# Side-chain preferences of a minibinder against a Nocardia ESAT-6-like protein

The target is an ESAT-6-like protein from Nocardia, or possibly one domain of it: MLYDEAAITQLYDSLHTNYTKLVQEAENMNSAATNLNAAWEGSGLDGFNTAKGKWDTEYQEALTLLNKMATAVDNALVRAFQTDKTIGDGFGA

The starting design is a minibinder of 85 residues: SSALARAAARENVAILKKRLRELRKEYKVASGKERRKLRRRQRVSILLMQAIADVLQKRKNPKDRALGDEISDEAAEAVAELRAQ

This is the structural model for those sequences.
């Protein structure tokens, strides 16, 4: 009936926590960039902004991958729950 | 980079592998209807590993694909261990 609830919950929490961490790191980086751009000019700022641009690209790729993994896990859980319910009805689980 | 996402995938797979080890220990001391339940729980954990692997194996980045292949191999090993029960 309620099989693997602890493991499934831990996996979902881990996926959510990692997604939240990545969003927070992006927000922190964006805040730092805003503050630096408001306070500074010159070649040091250009170097920072170039590095941030590369980081933003890597962030978007990582976020996209995490979203796809979370969706795939969610779809697999839905299918497993439907299968478990069907098997439970047929096998008394 | 997608290095961060790969690290997250490794973390999630580590959770699933730990759960599989726990379920195997429980299976050894269980009997009857409990063993059937414990085998089903192992299959769910393996399905979730396969879902993560499938996503990575379809990526353009060869490091993403390589990790997907690694996880897929680990899932296959877990299937073999389950069938040996």
């Amino acid at each position: 009936m309620l099989y693997d609830e602890a493991a499934i919950t831990q996996l979902y929490d881990s996926l959510h926590t990692n997604y939240t961490k990545l969003v927070q790191e992006a927000e922190n980086m964006n805040s730092a960039a805003t503050n630096l751009n408001a306070a500074w000019e010159g070649s040091g700022l250009d170097g920072f902004n170039t590095a941030k641009g590369k980081w933003d690209t890597e962030y978007q790729e990582a976020l996209t991958l995490l979203n796809k993994m979370a969706t795939a896990v969610d779809n697999a859980l839905v299918r497993a729950f439907q299968t478990d319910k069907t098997i439970g009805d047929g096998f008394g689980a | 980079s997608s290095a961060l996402a790969r690290a997250a995938a490794r973390e999630n797979v580590a959770i699933l592998k730990k759960r599989l080890r726990e379920l195997r220990k429980e299976y050894k001391v269980a009997s009857g209807k409990e063993r059937r339940k414990l085998r089903r729980r192992q299959r769910v954990s393996i399905l979730l590993m396969q879902a993560i692997a499938d996503v990575l194996q379809k990526r353009k980045n060869p490091k993403d694909r390589a990790l997907g292949d690694e996880i897929s191999d680990e899932a296959a090993e877990a299937v073999a261990e389950l069938r040996a029960q």

The site is largely helical. Its hydrophobic surface includes target Leu11, Leu15, Leu65, Met69 and Val73, with charged residues such as Asp4, Lys68 and Asp84 around it. The binder meets it mainly with its first two helices. All structures and effects on binding are a model's presumably reasonable guesses, not measurements. Every replacement is made in the incumbent, the best binder so far.

## 1. Arg40 to Leu

Replacing Arg40 with Leu is predicted to diminish binding. The arginine, on the binder's second helix, forms a salt bridge with target Asp84. With leucine the binder cannot be placed reliably, perhaps because that charge pair helps to anchor it. The starting design remains the incumbent.

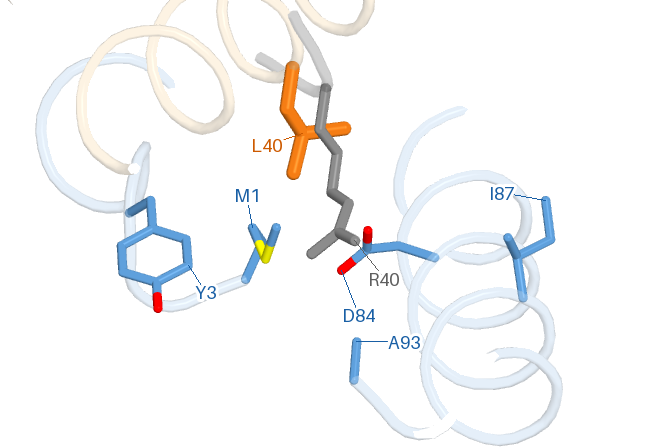
Arg40 to Leu, with the old side chain in gray, the new one in orange and target residues, including Asp84 and Ile87, in blue. The close-ups each come from a single predicted structure, whose polar contacts are dashed; the text counts only contacts that most of the models share.

## 2. Ala7 to Arg and Arg19 to Glu

With Ala7 to Arg and Arg19 to Glu, predicted affinity increases greatly, and this design becomes the incumbent. Both positions lie on the first helix. Where Ala7 has no stable contact, Arg7 forms a salt bridge with target Glu25 and lies against Leu22, although it also approaches the positive Lys21. Position 19 gives up its salt bridge with target Asp4 and its contact with target Ala7, and rests on Leu11 instead.

The binder also shifts, so that its Leu4 reaches target Ala26 and its Asn12 hydrogen-bonds to target Asn18. The new charge pair may favor this placement, but neither replacement can be credited alone.

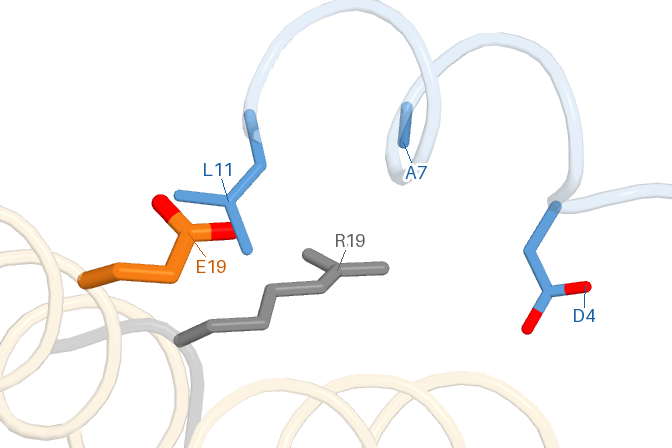
Arg19 to Glu beside target Asp4, Ala7 and Leu11.

## 3. Arg7 to Lys and Leu16 to Met

The design combining Arg7 to Lys and Leu16 to Met is predicted to bind far worse. In the incumbent, Arg7 pairs with target Glu25 and Leu16 sits against target Leu11 and Leu15; after the replacements, the binding position is uncertain. Lysine keeps the charge but lacks arginine's broad hydrogen-bonding group, and methionine is more flexible than leucine. Either difference could matter.

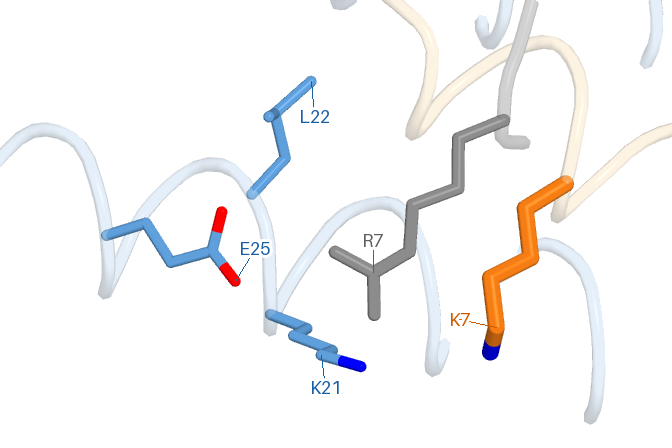
Arg7 to Lys with target Lys21, Leu22 and Glu25.

## 4. Glu19 to Val

The predicted effect of Glu19 to Val is strongly negative. The glutamate lies against target Leu11, and no dependable complex emerges with valine. This contact does not explain the loss, although valine's shorter reach and poorer helix propensity may contribute.

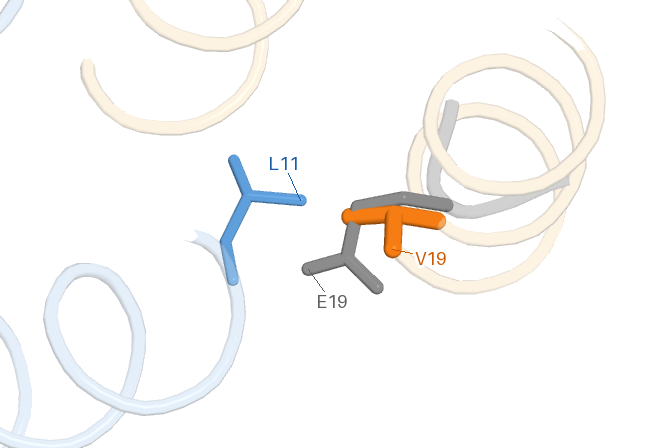
Glu19 to Val next to target Leu11.

## 5. Leu4 to Val and Leu48 to Lys

Together, Leu4 to Val and Leu48 to Lys are predicted to diminish binding sharply. Position 4 moves from target Ala26 to Ala62, while position 48, on the second helix, keeps target Val73 but loses Ala76. The binder shifts, gaining contact with target Phe91 and breaking the salt bridge between its Arg7 and target Glu25. A charge on a hydrophobic surface is a plausible cause, but the smaller valine may share the responsibility.

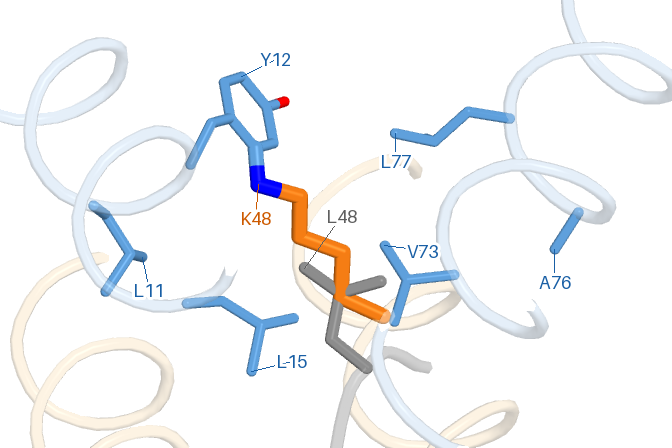
Leu48 to Lys among target Leu11, Tyr12, Leu15, Val73, Ala76 and Leu77.

## 6. Ile15 to Trp and Val44 to Ile

Predicted affinity decreases steeply with Ile15 to Trp and Val44 to Ile. In the incumbent, Ile15 meets target Ser14 and Leu15, and Val44 meets target Ile8. The new design has no reliable placement. Both replacements add bulk, so crowding at either position is possible.

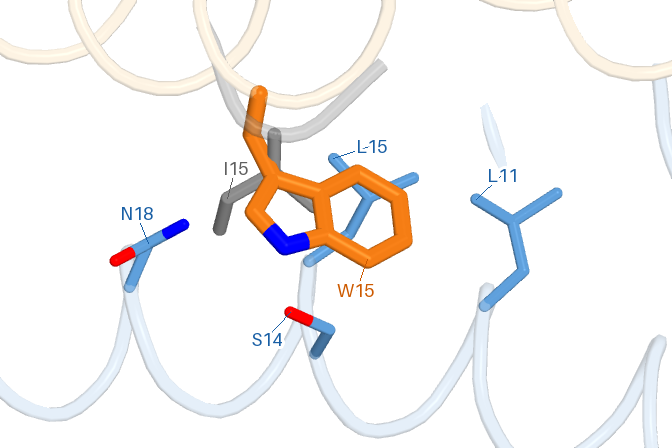
Ile15 to Trp with target Leu11, Ser14, Leu15 and Asn18.

## 7. Arg40 to Tyr

Arg40 to Tyr has a negative predicted effect. In this incumbent the arginine forms salt bridges with target Asp4 and Asp84. Tyrosine contacts target Ile8 and Asp84 and hydrogen-bonds to the backbone of Ala80, while binder Ala5 loses target Leu66. The new contacts apparently do not make up for a missing positive charge between acidic residues.

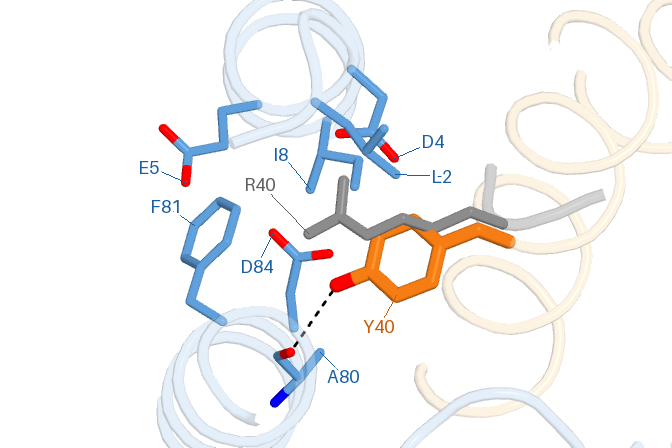
Arg40 to Tyr among target residues including Asp4, Ile8, Ala80 and Asp84.

## 8. Ala5 to Glu and Leu47 to Phe

With Ala5 to Glu and Leu47 to Phe, the design is predicted to bind much worse. Binder Ala5 fits against target Leu65 and Leu66, whereas binder Leu47 only grazes target Ala76 and Ala80. The altered binder finds no convincing position. Glutamate probably suits the leucine surface poorly, but its effect cannot be separated from that of the phenylalanine.

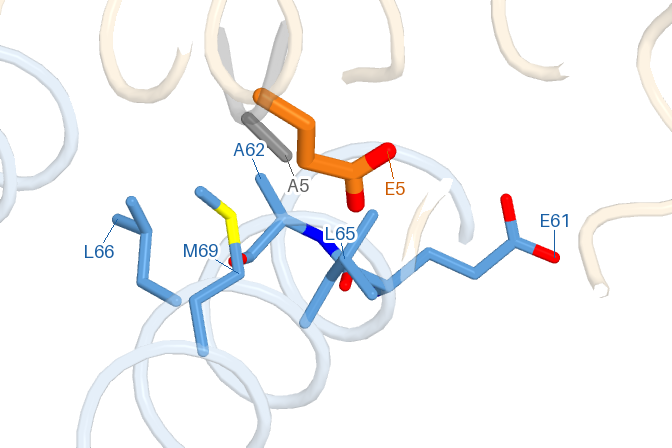
Ala5 to Glu with target Glu61, Ala62, Leu65, Leu66 and Met69.

## 9. Arg40 to Ile

Predicted affinity decreases with Arg40 to Ile. The salt bridges with target Asp4 and Asp84 give way to packing against Leu2, Tyr3 and Ile87. Farther off, binder Ala5 loses target Leu66 and binder Leu56 loses target Met69. Leucine, tyrosine and isoleucine all fall short here, which suggests that charge matters more than nonpolar contact.

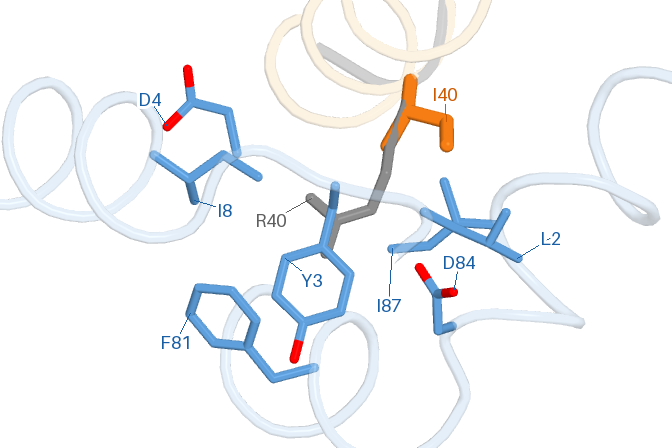
Arg40 to Ile with target residues including Leu2, Tyr3, Asp4, Asp84 and Ile87.

## 10. Asn12 to Tyr

Asn12 to Tyr is predicted to diminish binding greatly. From the first helix, the asparagine touches target Leu15 and hydrogen-bonds to Asn18. With tyrosine the arrangement of the complex is uncertain, probably because the large ring cannot reproduce this compact polar contact.

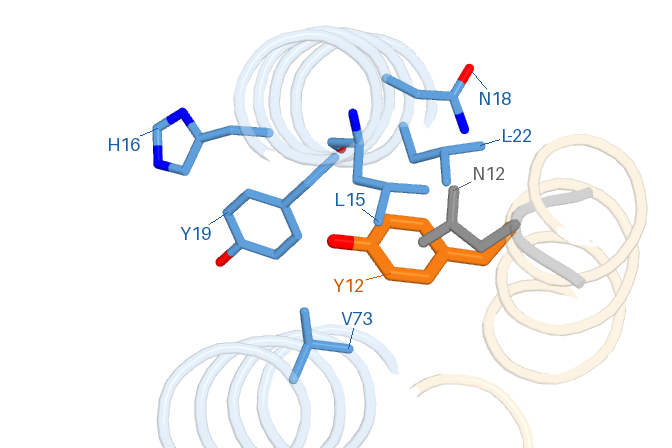
Asn12 to Tyr near target residues including Leu15, Asn18 and Tyr19.

## 11. Arg36 to Glu

The design carrying Arg36 to Glu is predicted to bind worse. This second-helix arginine forms a salt bridge with target Asp89, whereas glutamate finds no lasting partner. Binder Ala5 also loses target Leu66, and binder Arg7 loses target Leu22. Reversing the charge presumably removes a useful attraction.

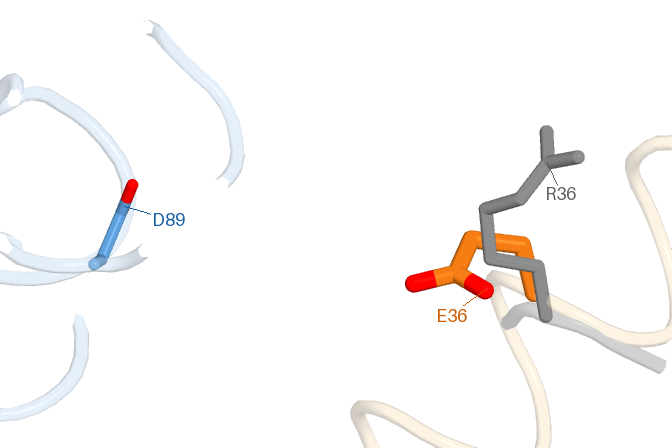
Arg36 to Glu with target Asp89.

## 12. Ala8 to Gly

Ala8 to Gly is predicted to boost binding and is carried forward. The alanine, on the first helix, rests against target Leu22. Glycine only brushes target Asn18 and Leu22, and binder Arg7 loses its contact with that leucine. These contacts do not explain the gain, though removing the methyl group might let the helix settle more comfortably.

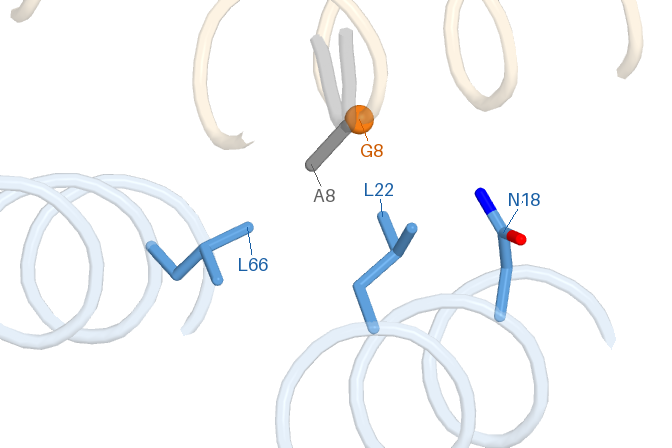
Ala8 to Gly with target Asn18, Leu22 and Leu66.

## 13. Leu48 to Phe

The predicted effect of Leu48 to Phe is positive, making this design the incumbent. Leucine touches target Val73 and Ala76; phenylalanine keeps these and also reaches Leu11, Tyr12, Leu15 and Leu77. The ring appears to fill a hydrophobic groove between the target's helices. Binder Arg40 also gains a salt bridge with target Glu5 and contact with Ile8.

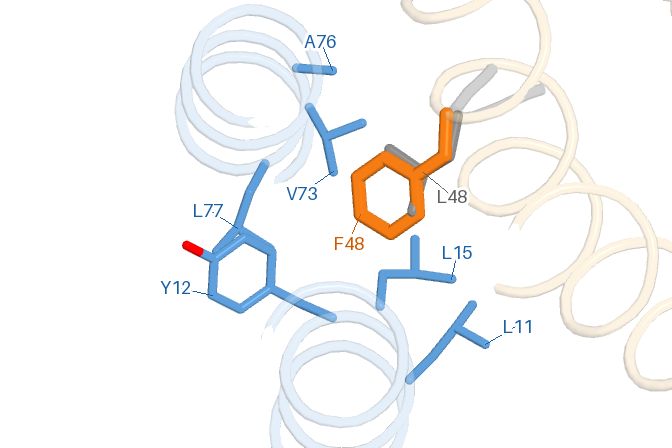
Leu48 to Phe among target Leu11, Tyr12, Leu15, Val73, Ala76 and Leu77.

## 14. Phe48 to Ile

With Phe48 to Ile, predicted affinity decreases sharply. Of the ring's target partners, isoleucine retains only Leu15 and Val73. Binder Lys37 also loses target Asp4, and binder Arg40 no longer lies against target Glu5 and Ile8. Hydrophobicity alone seems insufficient without the size and shape to span the groove.

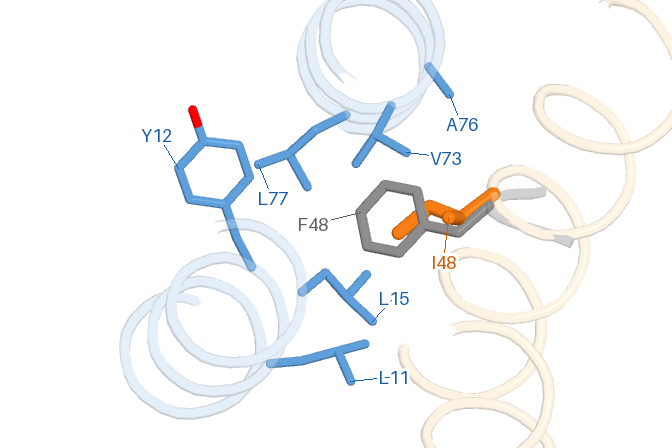
Phe48 to Ile with target Leu11, Tyr12, Leu15, Val73, Ala76 and Leu77.

## 15. Leu4 to Arg

Leu4 to Arg yields a design predicted to bind far worse. Near the start of the first helix, leucine contacts target Ala26, while arginine makes no consistent contact. The binder shifts, and its Arg40 loses packing against target Glu5. The small nonpolar contact may help hold this end of the helix in place.

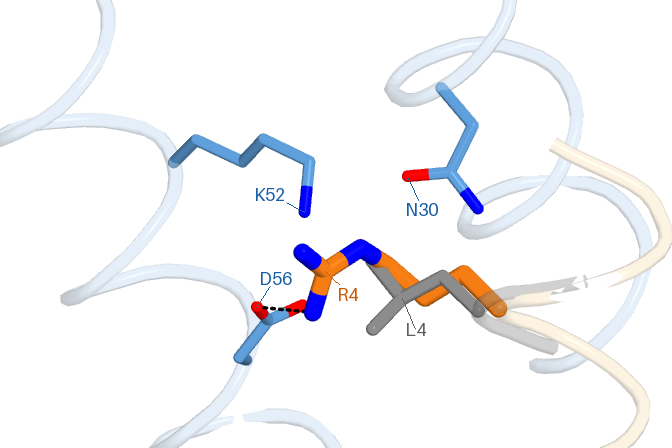
Leu4 to Arg, with the old binder laid onto the new pose, beside target Asn30, Lys52 and Asp56.

## 16. Glu11 to Arg and Arg59 to Leu

For Glu11 to Arg and Arg59 to Leu, the predicted effect is negative. Position 11 still touches target Asn18 but loses its hydrogen bond to it. In a binder loop, Leu59 keeps the contact with target Leu65 and removes a positive charge near Lys68. Packing changes elsewhere too: binder Leu4 gains target Ala62 and Leu66, while binder Ala5 and Leu56 lose target Leu66 and Leu65, respectively. The lost hydrogen bond may outweigh any relief of repulsion, but neither replacement is tested alone.

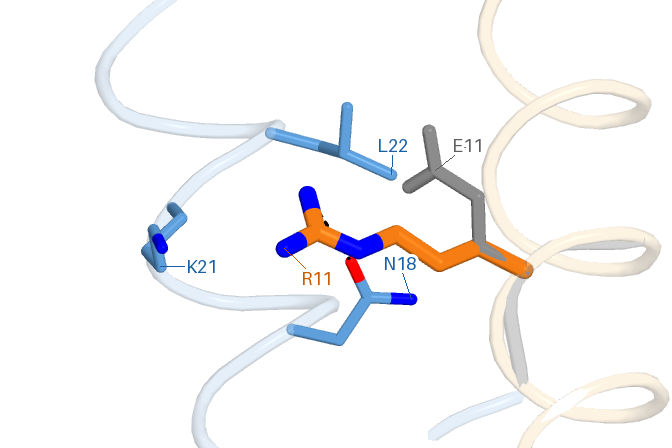
Glu11 to Arg with target Asn18, Lys21 and Leu22.

## 17. Ser1 to Gln and Ala9 to Ile

Combining Ser1 to Gln with Ala9 to Ile is predicted to diminish binding greatly. Position 1 only skims the target near Glu58 in either form. Ile9 keeps alanine's contact with target Met69 and adds Leu65, but binder Glu11 loses its hydrogen bond to target Asn18, and binder Arg40 its packing against target Glu5. The larger isoleucine may nudge the first helix, although an effect of the glutamine cannot be excluded.

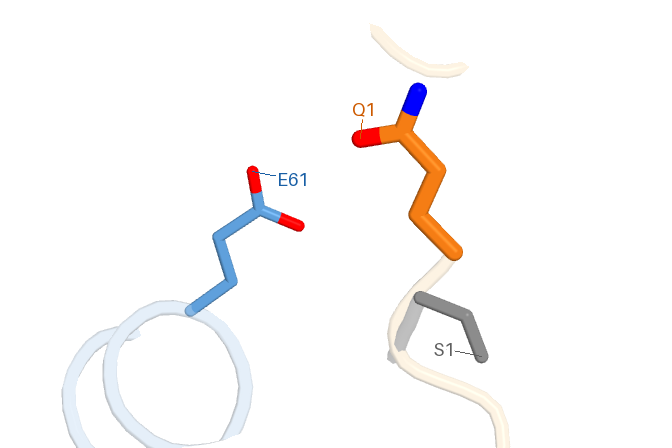
Ser1 to Gln beside target Glu61.

## What the target favors

The best design overall is design 13, which carries Ala7 to Arg, Ala8 to Gly, Arg19 to Glu and Leu48 to Phe and is predicted to bind far better than the starting design.

Its sequence is: SSALARRGARENVAILKKELRELRKEYKVASGKERRKLRRRQRVSILFMQAIADVLQKRKNPKDRALGDEISDEAAEAVAELRAQ

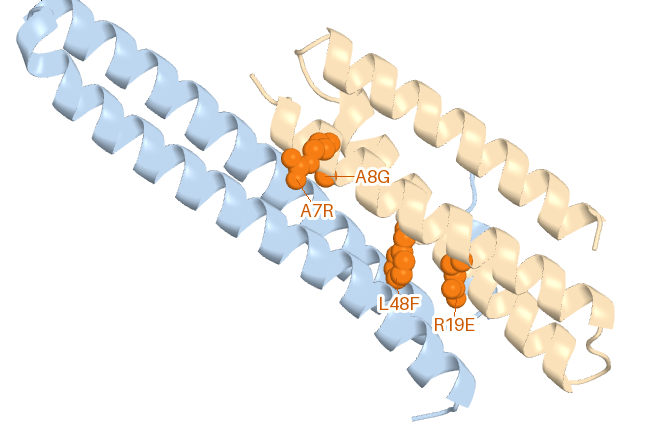
The final complex, with the target in pale blue, the binder in pale orange and the side chains that differ from the start as orange spheres.

The predictions favor a well-filled hydrophobic center bordered by complementary charges. On the binder's second helix, this means phenylalanine at position 48 to span the groove, and arginines at 36 and 40 for the target's acidic residues. On the first helix, they favor leucine at 4, glycine at 8, a compact hydrogen-bonding asparagine at 12, and glutamate over valine at 19. Paired replacements give weaker support for keeping binder Arg7 opposite target Glu25, binder Glu11 opposite target Asn18, alanines at binder positions 5 and 9, and the existing aliphatic residues at 15, 16, 44 and 47.

The predictions argue against removing the positive charge at binder position 40 or reversing it at 36, putting charges on nonpolar contacts, shrinking the side chain at 48, and adding bulk where the first helix already lies close to the target.